Designing a minibinder against a DUF6036 protein

The target is a bacterial DUF6036 domain-containing protein. Its binding site centres on a short strand, flanked by helices and loops bearing both hydrophobic and charged side chains.

Target sequence: MRTRNPSLPADFVDLLAAFADADVRYLVVGGYAVGFHDRPRTTKDLDLFLDADRENMRRACDALRMFGVPESIVVDLDAATPEEIVWLGVPPLRVDFLQSMKGASFGDAWERRVVAEWEGVSVNIVSLDDLIEAKRAAGRPQDLVDMQNLERARLLRGG

Starting binder, 67 residues: MVYMRQDHARGEIVVLIFLIINGETRRFLFRFPLTDEGYAEAEALAEEAAEIAARNPDIQLLKPRRR

Structure prediction before any mutation:
């Protein structure tokens, strides 16, 4: 079984390190998670599924302040509802913050997470099974392609 | 720095852009419909802001602090 270690831009490494230092609970989802479980691919966003718990969001907001995010942005991000997507930055250095994911609650996905080392930072990644179900539930054309590739990757690992 | 958020209550995409123009930080606010077309316009604006900063030495995007 081949192991992949994706290369991350320095800004993403710095952000994930800031979140780790502040004990922020998050899961990498989306394109970087697909690349981790299947094969690396070009992706424009780092997608982070945040625990919507208010203490966790307080920690995330504090980490973002230390990262240099202006206060008016942090306040607005903290006020976003769980259904609202937030984007910070410009591709290829854009981070998407999500407070919900189709197919699993944060708590359940957190318990099943994969922990990996990326560029010296411990990173929390959504499980292969949860990622497949999220893609199935989302159902957009690219999501279904991702789902099929992830299902093939799972089969080749022997389950 | 560019920030975008879905605002479901208003049916909009909110965009905040922070530029440093001749050493002074300026904040710009834009709103677009919460539609596929509005998102594409918001993305195009974000990309244009980055391009303007890249080609104009007197204009910079506000950047996150390095650790």

Every structure and outcome here is computed, and none comes from an experiment. Each round edits the template, meaning the best design so far. Edited residues are the binder's, and the residues they contact are the target's.

1. Problem: Glutamine 6 to tyrosine comes with proline 64 to isoleucine. Gln6 hydrogen-bonds to the Ile85 backbone and touches Glu84 and Trp87; Pro64 rests on Phe67. Do these edits damage binding? Solution: They do; predicted binding suffers greatly. Ile64 adds Leu88, but Tyr6 keeps only Glu84. Lost strand pairing may be responsible, though neither edit is isolated.

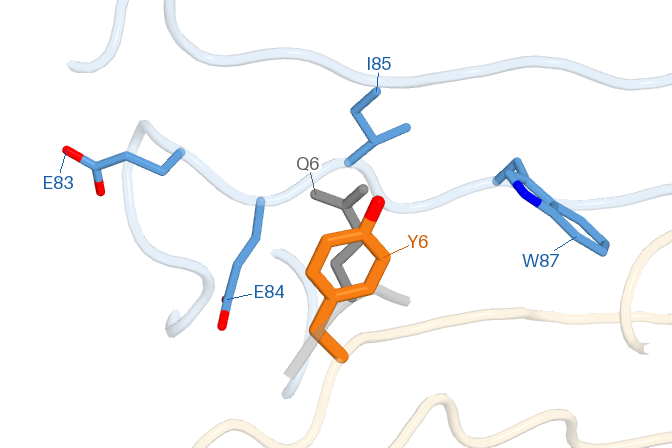
Glutamine 6 to tyrosine, with the old side chain gray, the new orange, and target Glu84, Ile85 and Trp87 blue. The close-ups each come from a single predicted structure, whose polar contacts are dashed; some don't hold up in repeat predictions, and the text doesn't count them.

2. Problem: Arginine 5 to isoleucine accompanies glutamate 43 to valine. Arg5 forms salt bridges with Asp76 and Glu84, and Glu43 with Arg94. Is this variant stronger or weaker than the template? Solution: Far weaker in prediction, with no reliable placement. Losing the positive charge between two target acids is a plausible cause.

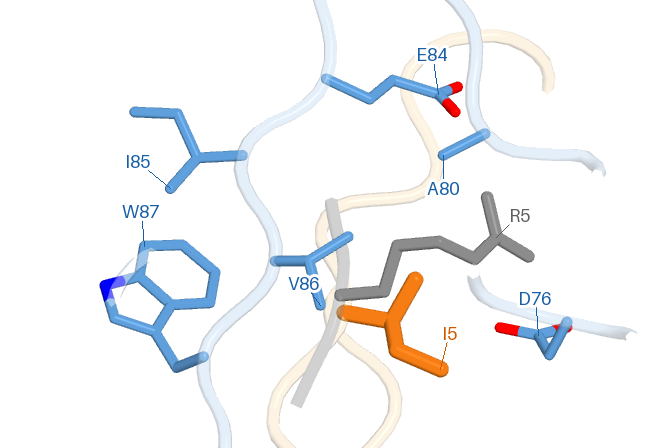
Arginine 5 to isoleucine, overlaid on the template's pose near target Asp76 and Glu84.

3. Problem: Glu43, on the binder's helix, pairs with Arg94, and Arg66, in its tail, with Asp14. Would glutamate 43 to methionine plus arginine 66 to glutamate leave binding unaffected? Solution: No, predicted binding drops. Met43 touches Trp87, while Glu66 finds no lasting partner, perhaps repelled by Asp14. Either edit could contribute.

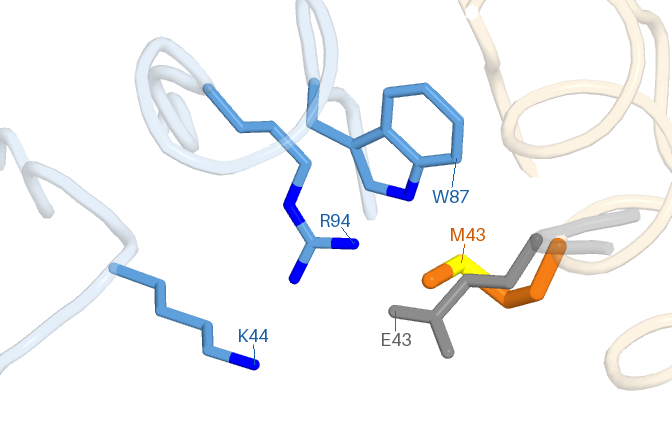
Glutamate 43 to methionine, beside target Trp87 and Arg94.

4. Problem: Arg27, on the binder's third strand, grazes Ser72, and Glu43 pairs with Arg94. What do arginine 27 to glutamate and glutamate 43 to arginine do to affinity? Solution: They raise predicted affinity, and both enter the template. Glu27 hydrogen-bonds to Ser72, while Arg43 only brushes Trp87 and Arg94. The new bond may help and the old salt bridge seems dispensable, but the credit cannot be divided.

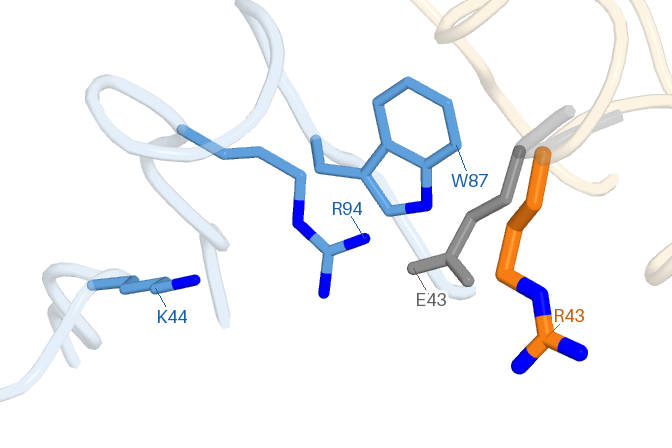
Glutamate 43 to arginine, beside target Trp87 and Arg94.

5. Problem: Ala46, on the binder's helix, touches Trp87, and Pro64 touches Phe67. Does alanine 46 to glycine with proline 64 to phenylalanine raise, lower or preserve binding? Solution: It roughly preserves predicted binding, and the template stays. Gly46 loses Trp87, while Phe64 spreads across Asp11, Phe67, Val69 and Leu88. A loss and a gain may cancel.

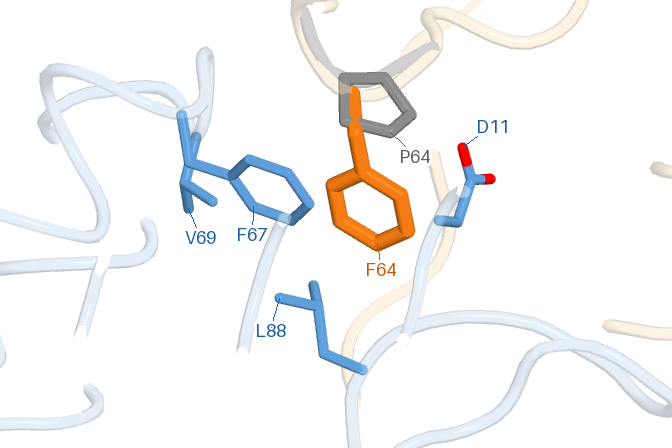
Proline 64 to phenylalanine, among target Asp11, Phe67, Val69 and Leu88.

6. Problem: Met1 nestles among Val69, Pro70, Ile73 and Leu88. Does methionine 1 to valine make a poorer binder? Solution: Yes, it is predicted to be poorer. Val1 touches Pro70, Leu88 and Gly89, but its short, branched side chain apparently cannot reach the hydrophobic Val69 and Ile73.

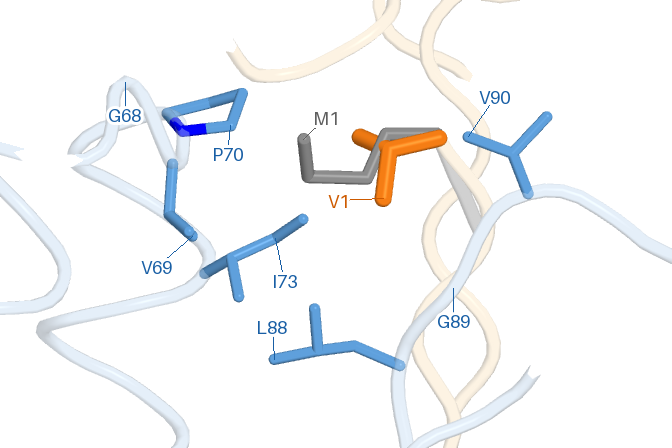
Methionine 1 to valine, near target Val69, Pro70, Ile73 and Leu88.

7. Problem: Gln6, on the binder's first strand, pairs backbone to backbone with Ile85. Does glutamine 6 to phenylalanine damage binding? Solution: It does; modelled binding suffers badly. Phe6 lies against Trp87 and loses the pairing. As with tyrosine, a bulky ring seems to pull the strands apart here.

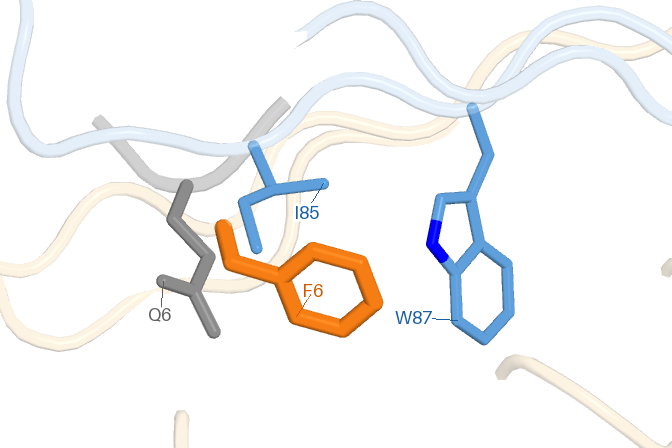
Glutamine 6 to phenylalanine, beside target Ile85 and Trp87.

8. Problem: Binder Arg65 shares a backbone hydrogen bond with Phe67 and touches Gly68. Is the arginine 65 to leucine variant stronger or weaker? Solution: Neither; it is predicted about on par with the template, which stays. Leu65 keeps both contacts and leans on Phe67, suggesting that the charge is unnecessary.

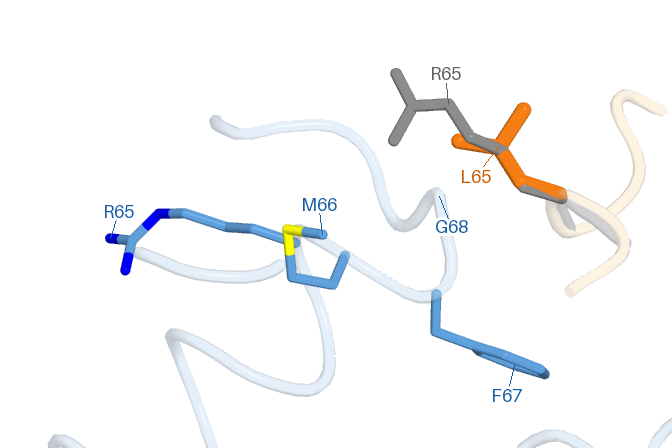
Arginine 65 to leucine, beside target Phe67 and Gly68.

9. Problem: Phe18, on the binder's second strand, covers Pro70 and Ile73. Is it true that phenylalanine 18 to arginine leaves binding unaffected? Solution: No, predicted binding drops sharply, and the binder's position becomes uncertain. A charged group probably suits this nonpolar patch poorly.

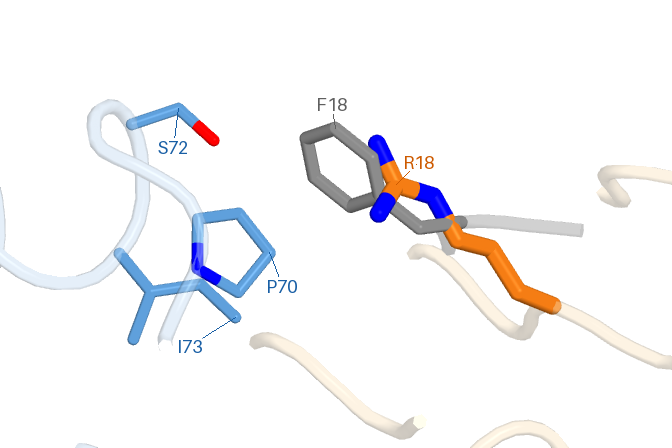
Phenylalanine 18 to arginine, near target Pro70 and Ile73.

10. Problem: Phe18 sits on Pro70 and Ile73, and Glu27 bonds to Ser72. What do phenylalanine 18 to leucine and glutamate 27 to arginine do to affinity? Solution: They greatly reduce computed affinity. Leu18 only skims its patch, and Arg27 loses the bond. Leucine may be too small, although both edits could matter.

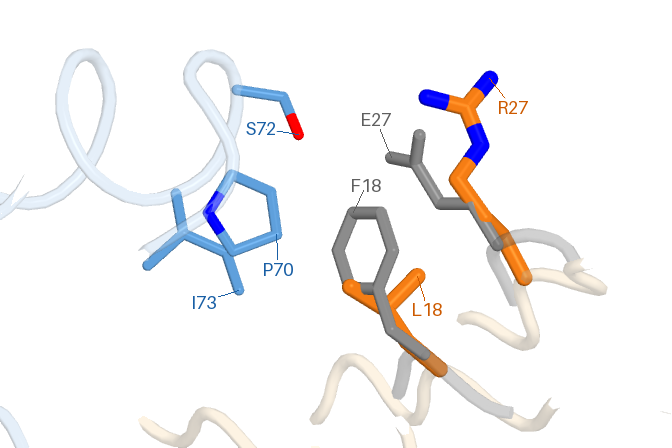
Phenylalanine 18 to leucine and glutamate 27 to arginine, near target Pro70, Ser72 and Ile73.

11. Problem: Tyr3 lies among Ile73, Asp76, Leu77, Val86 and Leu88, hydrogen-bonding to Asp76 and the Leu77 backbone. Does tyrosine 3 to valine raise, lower or preserve binding? Solution: It lowers predicted binding steeply, leaving no dependable pose. Valine presumably cannot fill this pocket, and it lacks a hydroxyl for the bonds.

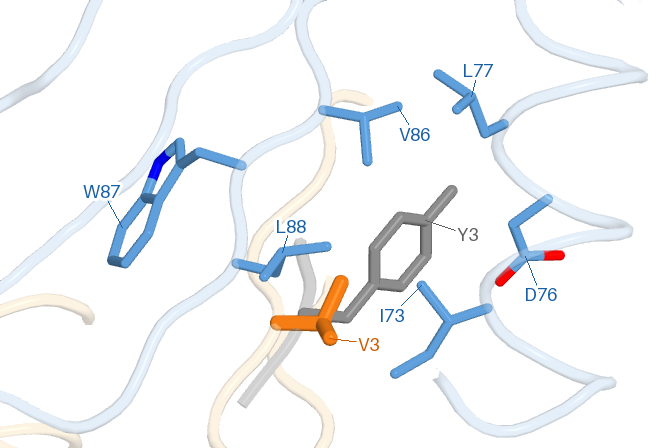
Tyrosine 3 to valine, among target Ile73, Asp76, Leu77, Val86 and Leu88.

12. Problem: Binder Pro64 and Arg65 both contact Phe67, and the arginine also meets Gly68. Does proline 64 to histidine with arginine 65 to threonine make a poorer binder? Solution: Yes, poorer in prediction. His64 adds Asp11 and a hydrogen bond to Asp14; Thr65 keeps its backbone bond but loses Gly68. That contact, or proline's rigidity, may outweigh the additions.

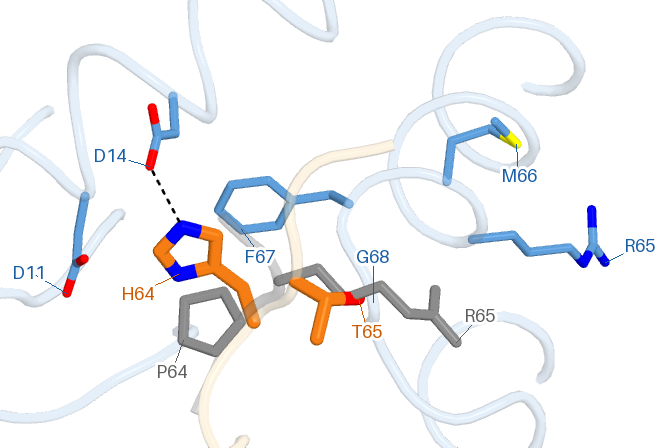
Proline 64 to histidine and arginine 65 to threonine, near target Asp11, Asp14, Phe67 and Gly68.

13. Problem: Glu27 hydrogen-bonds to Ser72. Does glutamate 27 to proline damage binding? Solution: It does; predicted binding suffers. Pro27 makes no consistent contact. This suggests that the bond is useful, though proline may also distort the binder's strand.

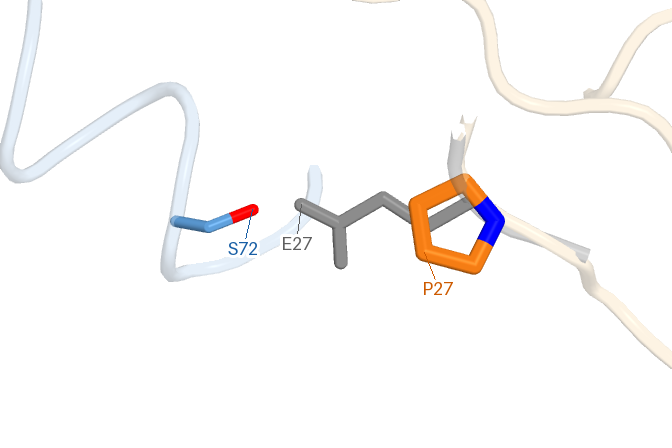
Glutamate 27 to proline, beside target Ser72.

14. Problem: Binder Arg65 bonds to the Phe67 backbone and touches Gly68. Is the arginine 65 to phenylalanine variant stronger or weaker than the template? Solution: Weaker, as modelled. Phe65 merely grazes Phe67, and binder Arg66 loses its salt bridge to Asp14. Unlike leucine, the ring seems to dislodge the tail.

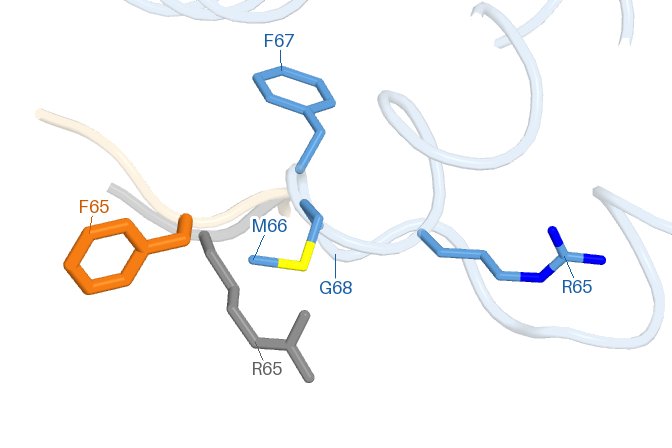
Arginine 65 to phenylalanine, beside target Phe67 and Gly68.

15. Problem: Pro64 rests on Phe67. Would proline 64 to valine leave binding unaffected? Solution: No, binding is expected to drop. Val64 still touches Phe67, so the contacts do not explain the result. Proline may help hold the tail in shape.

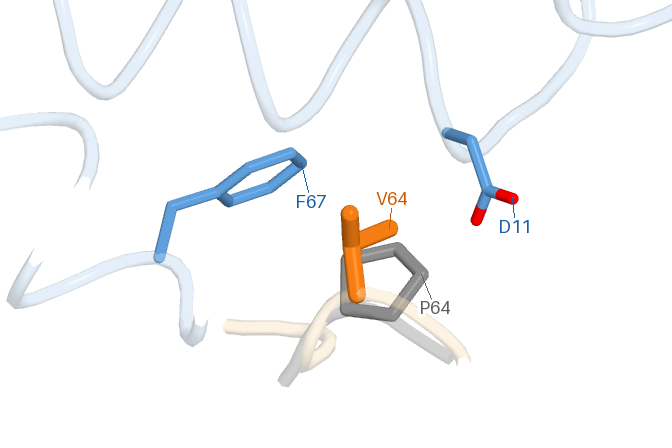
Proline 64 to valine, near target Asp11 and Phe67.

16. Problem: Tyr3 fills the pocket around Leu77 and Val86, while Leu61, on the binder's fourth strand, has no regular partner. What do tyrosine 3 to threonine and leucine 61 to threonine do to affinity? Solution: They reduce predicted affinity severely, and no trustworthy pose emerges. Round 11 suggests that losing tyrosine is enough to explain this.

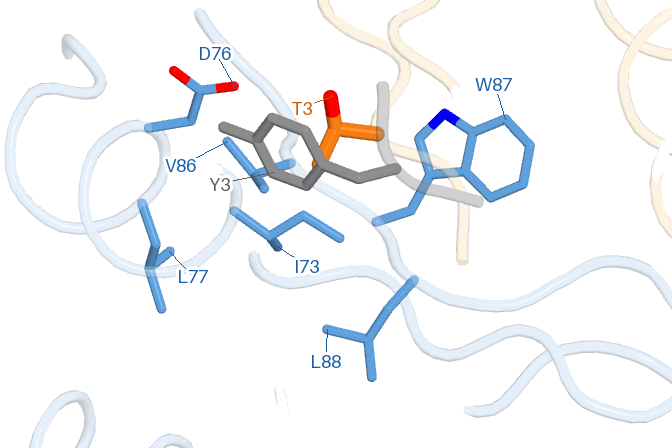
Tyrosine 3 to threonine, among target Ile73, Asp76, Leu77, Val86 and Leu88.

17. Problem: Ala46 touches Trp87. Does alanine 46 to isoleucine raise, lower or preserve binding? Solution: It raises predicted binding and joins the template. Ile46 still meets Trp87. Binder Val2 and Ala50 gain Pro91, and binder Leu61 gains Val90, although binder Met1 and Val2 shed some contacts. The larger hydrophobic side chain may seat the helix better against the target.

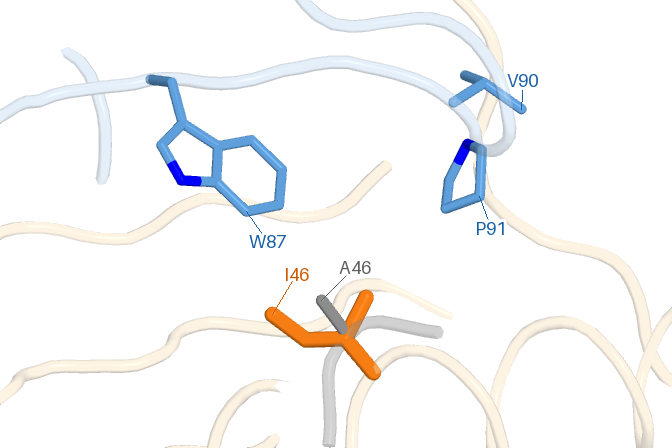
Alanine 46 to isoleucine, near target Trp87, Val90 and Pro91.

The best design overall comes from round 17. It carries arginine 27 to glutamate, glutamate 43 to arginine and alanine 46 to isoleucine, and is predicted to bind better than the start, with a confidently modelled interface.

Final sequence: MVYMRQDHARGEIVVLIFLIINGETREFLFRFPLTDEGYAEARALIEEAAEIAARNPDIQLLKPRRR

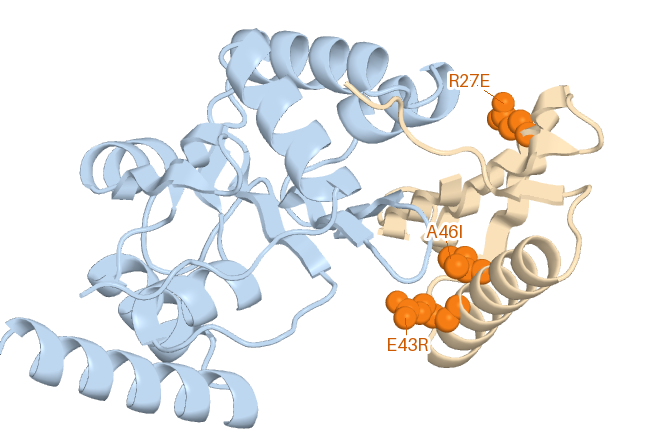
The final complex, with the target pale blue, the binder pale orange and side chains that differ from the start as orange spheres.

The predictions favor a binder whose first strand pairs with target Ile85, Trp87 and Gly89. On that strand they favor a long hydrophobic Met1, a pocket-filling, hydrogen-bonding Tyr3, Gln6 over an aromatic ring, and probably a positive Arg5 between target Asp76 and Glu84.

Around this core, they favor aromatic Phe18 over target Pro70 and Ile73, hydrophobic Ile46 against target Trp87, and probably Glu27 as a hydrogen-bond partner for target Ser72. Binder position 43 does not appear to need its salt bridge. In the binder's tail, proline is a sound choice at 64, arginine or leucine serves at 65, and Arg66 plausibly suits the nearby target acids.

The binder edits to avoid, by these predictions, are small side chains at 1 or 3, aromatic rings at 6 or 65, arginine at 18, proline at 27 and valine at 64.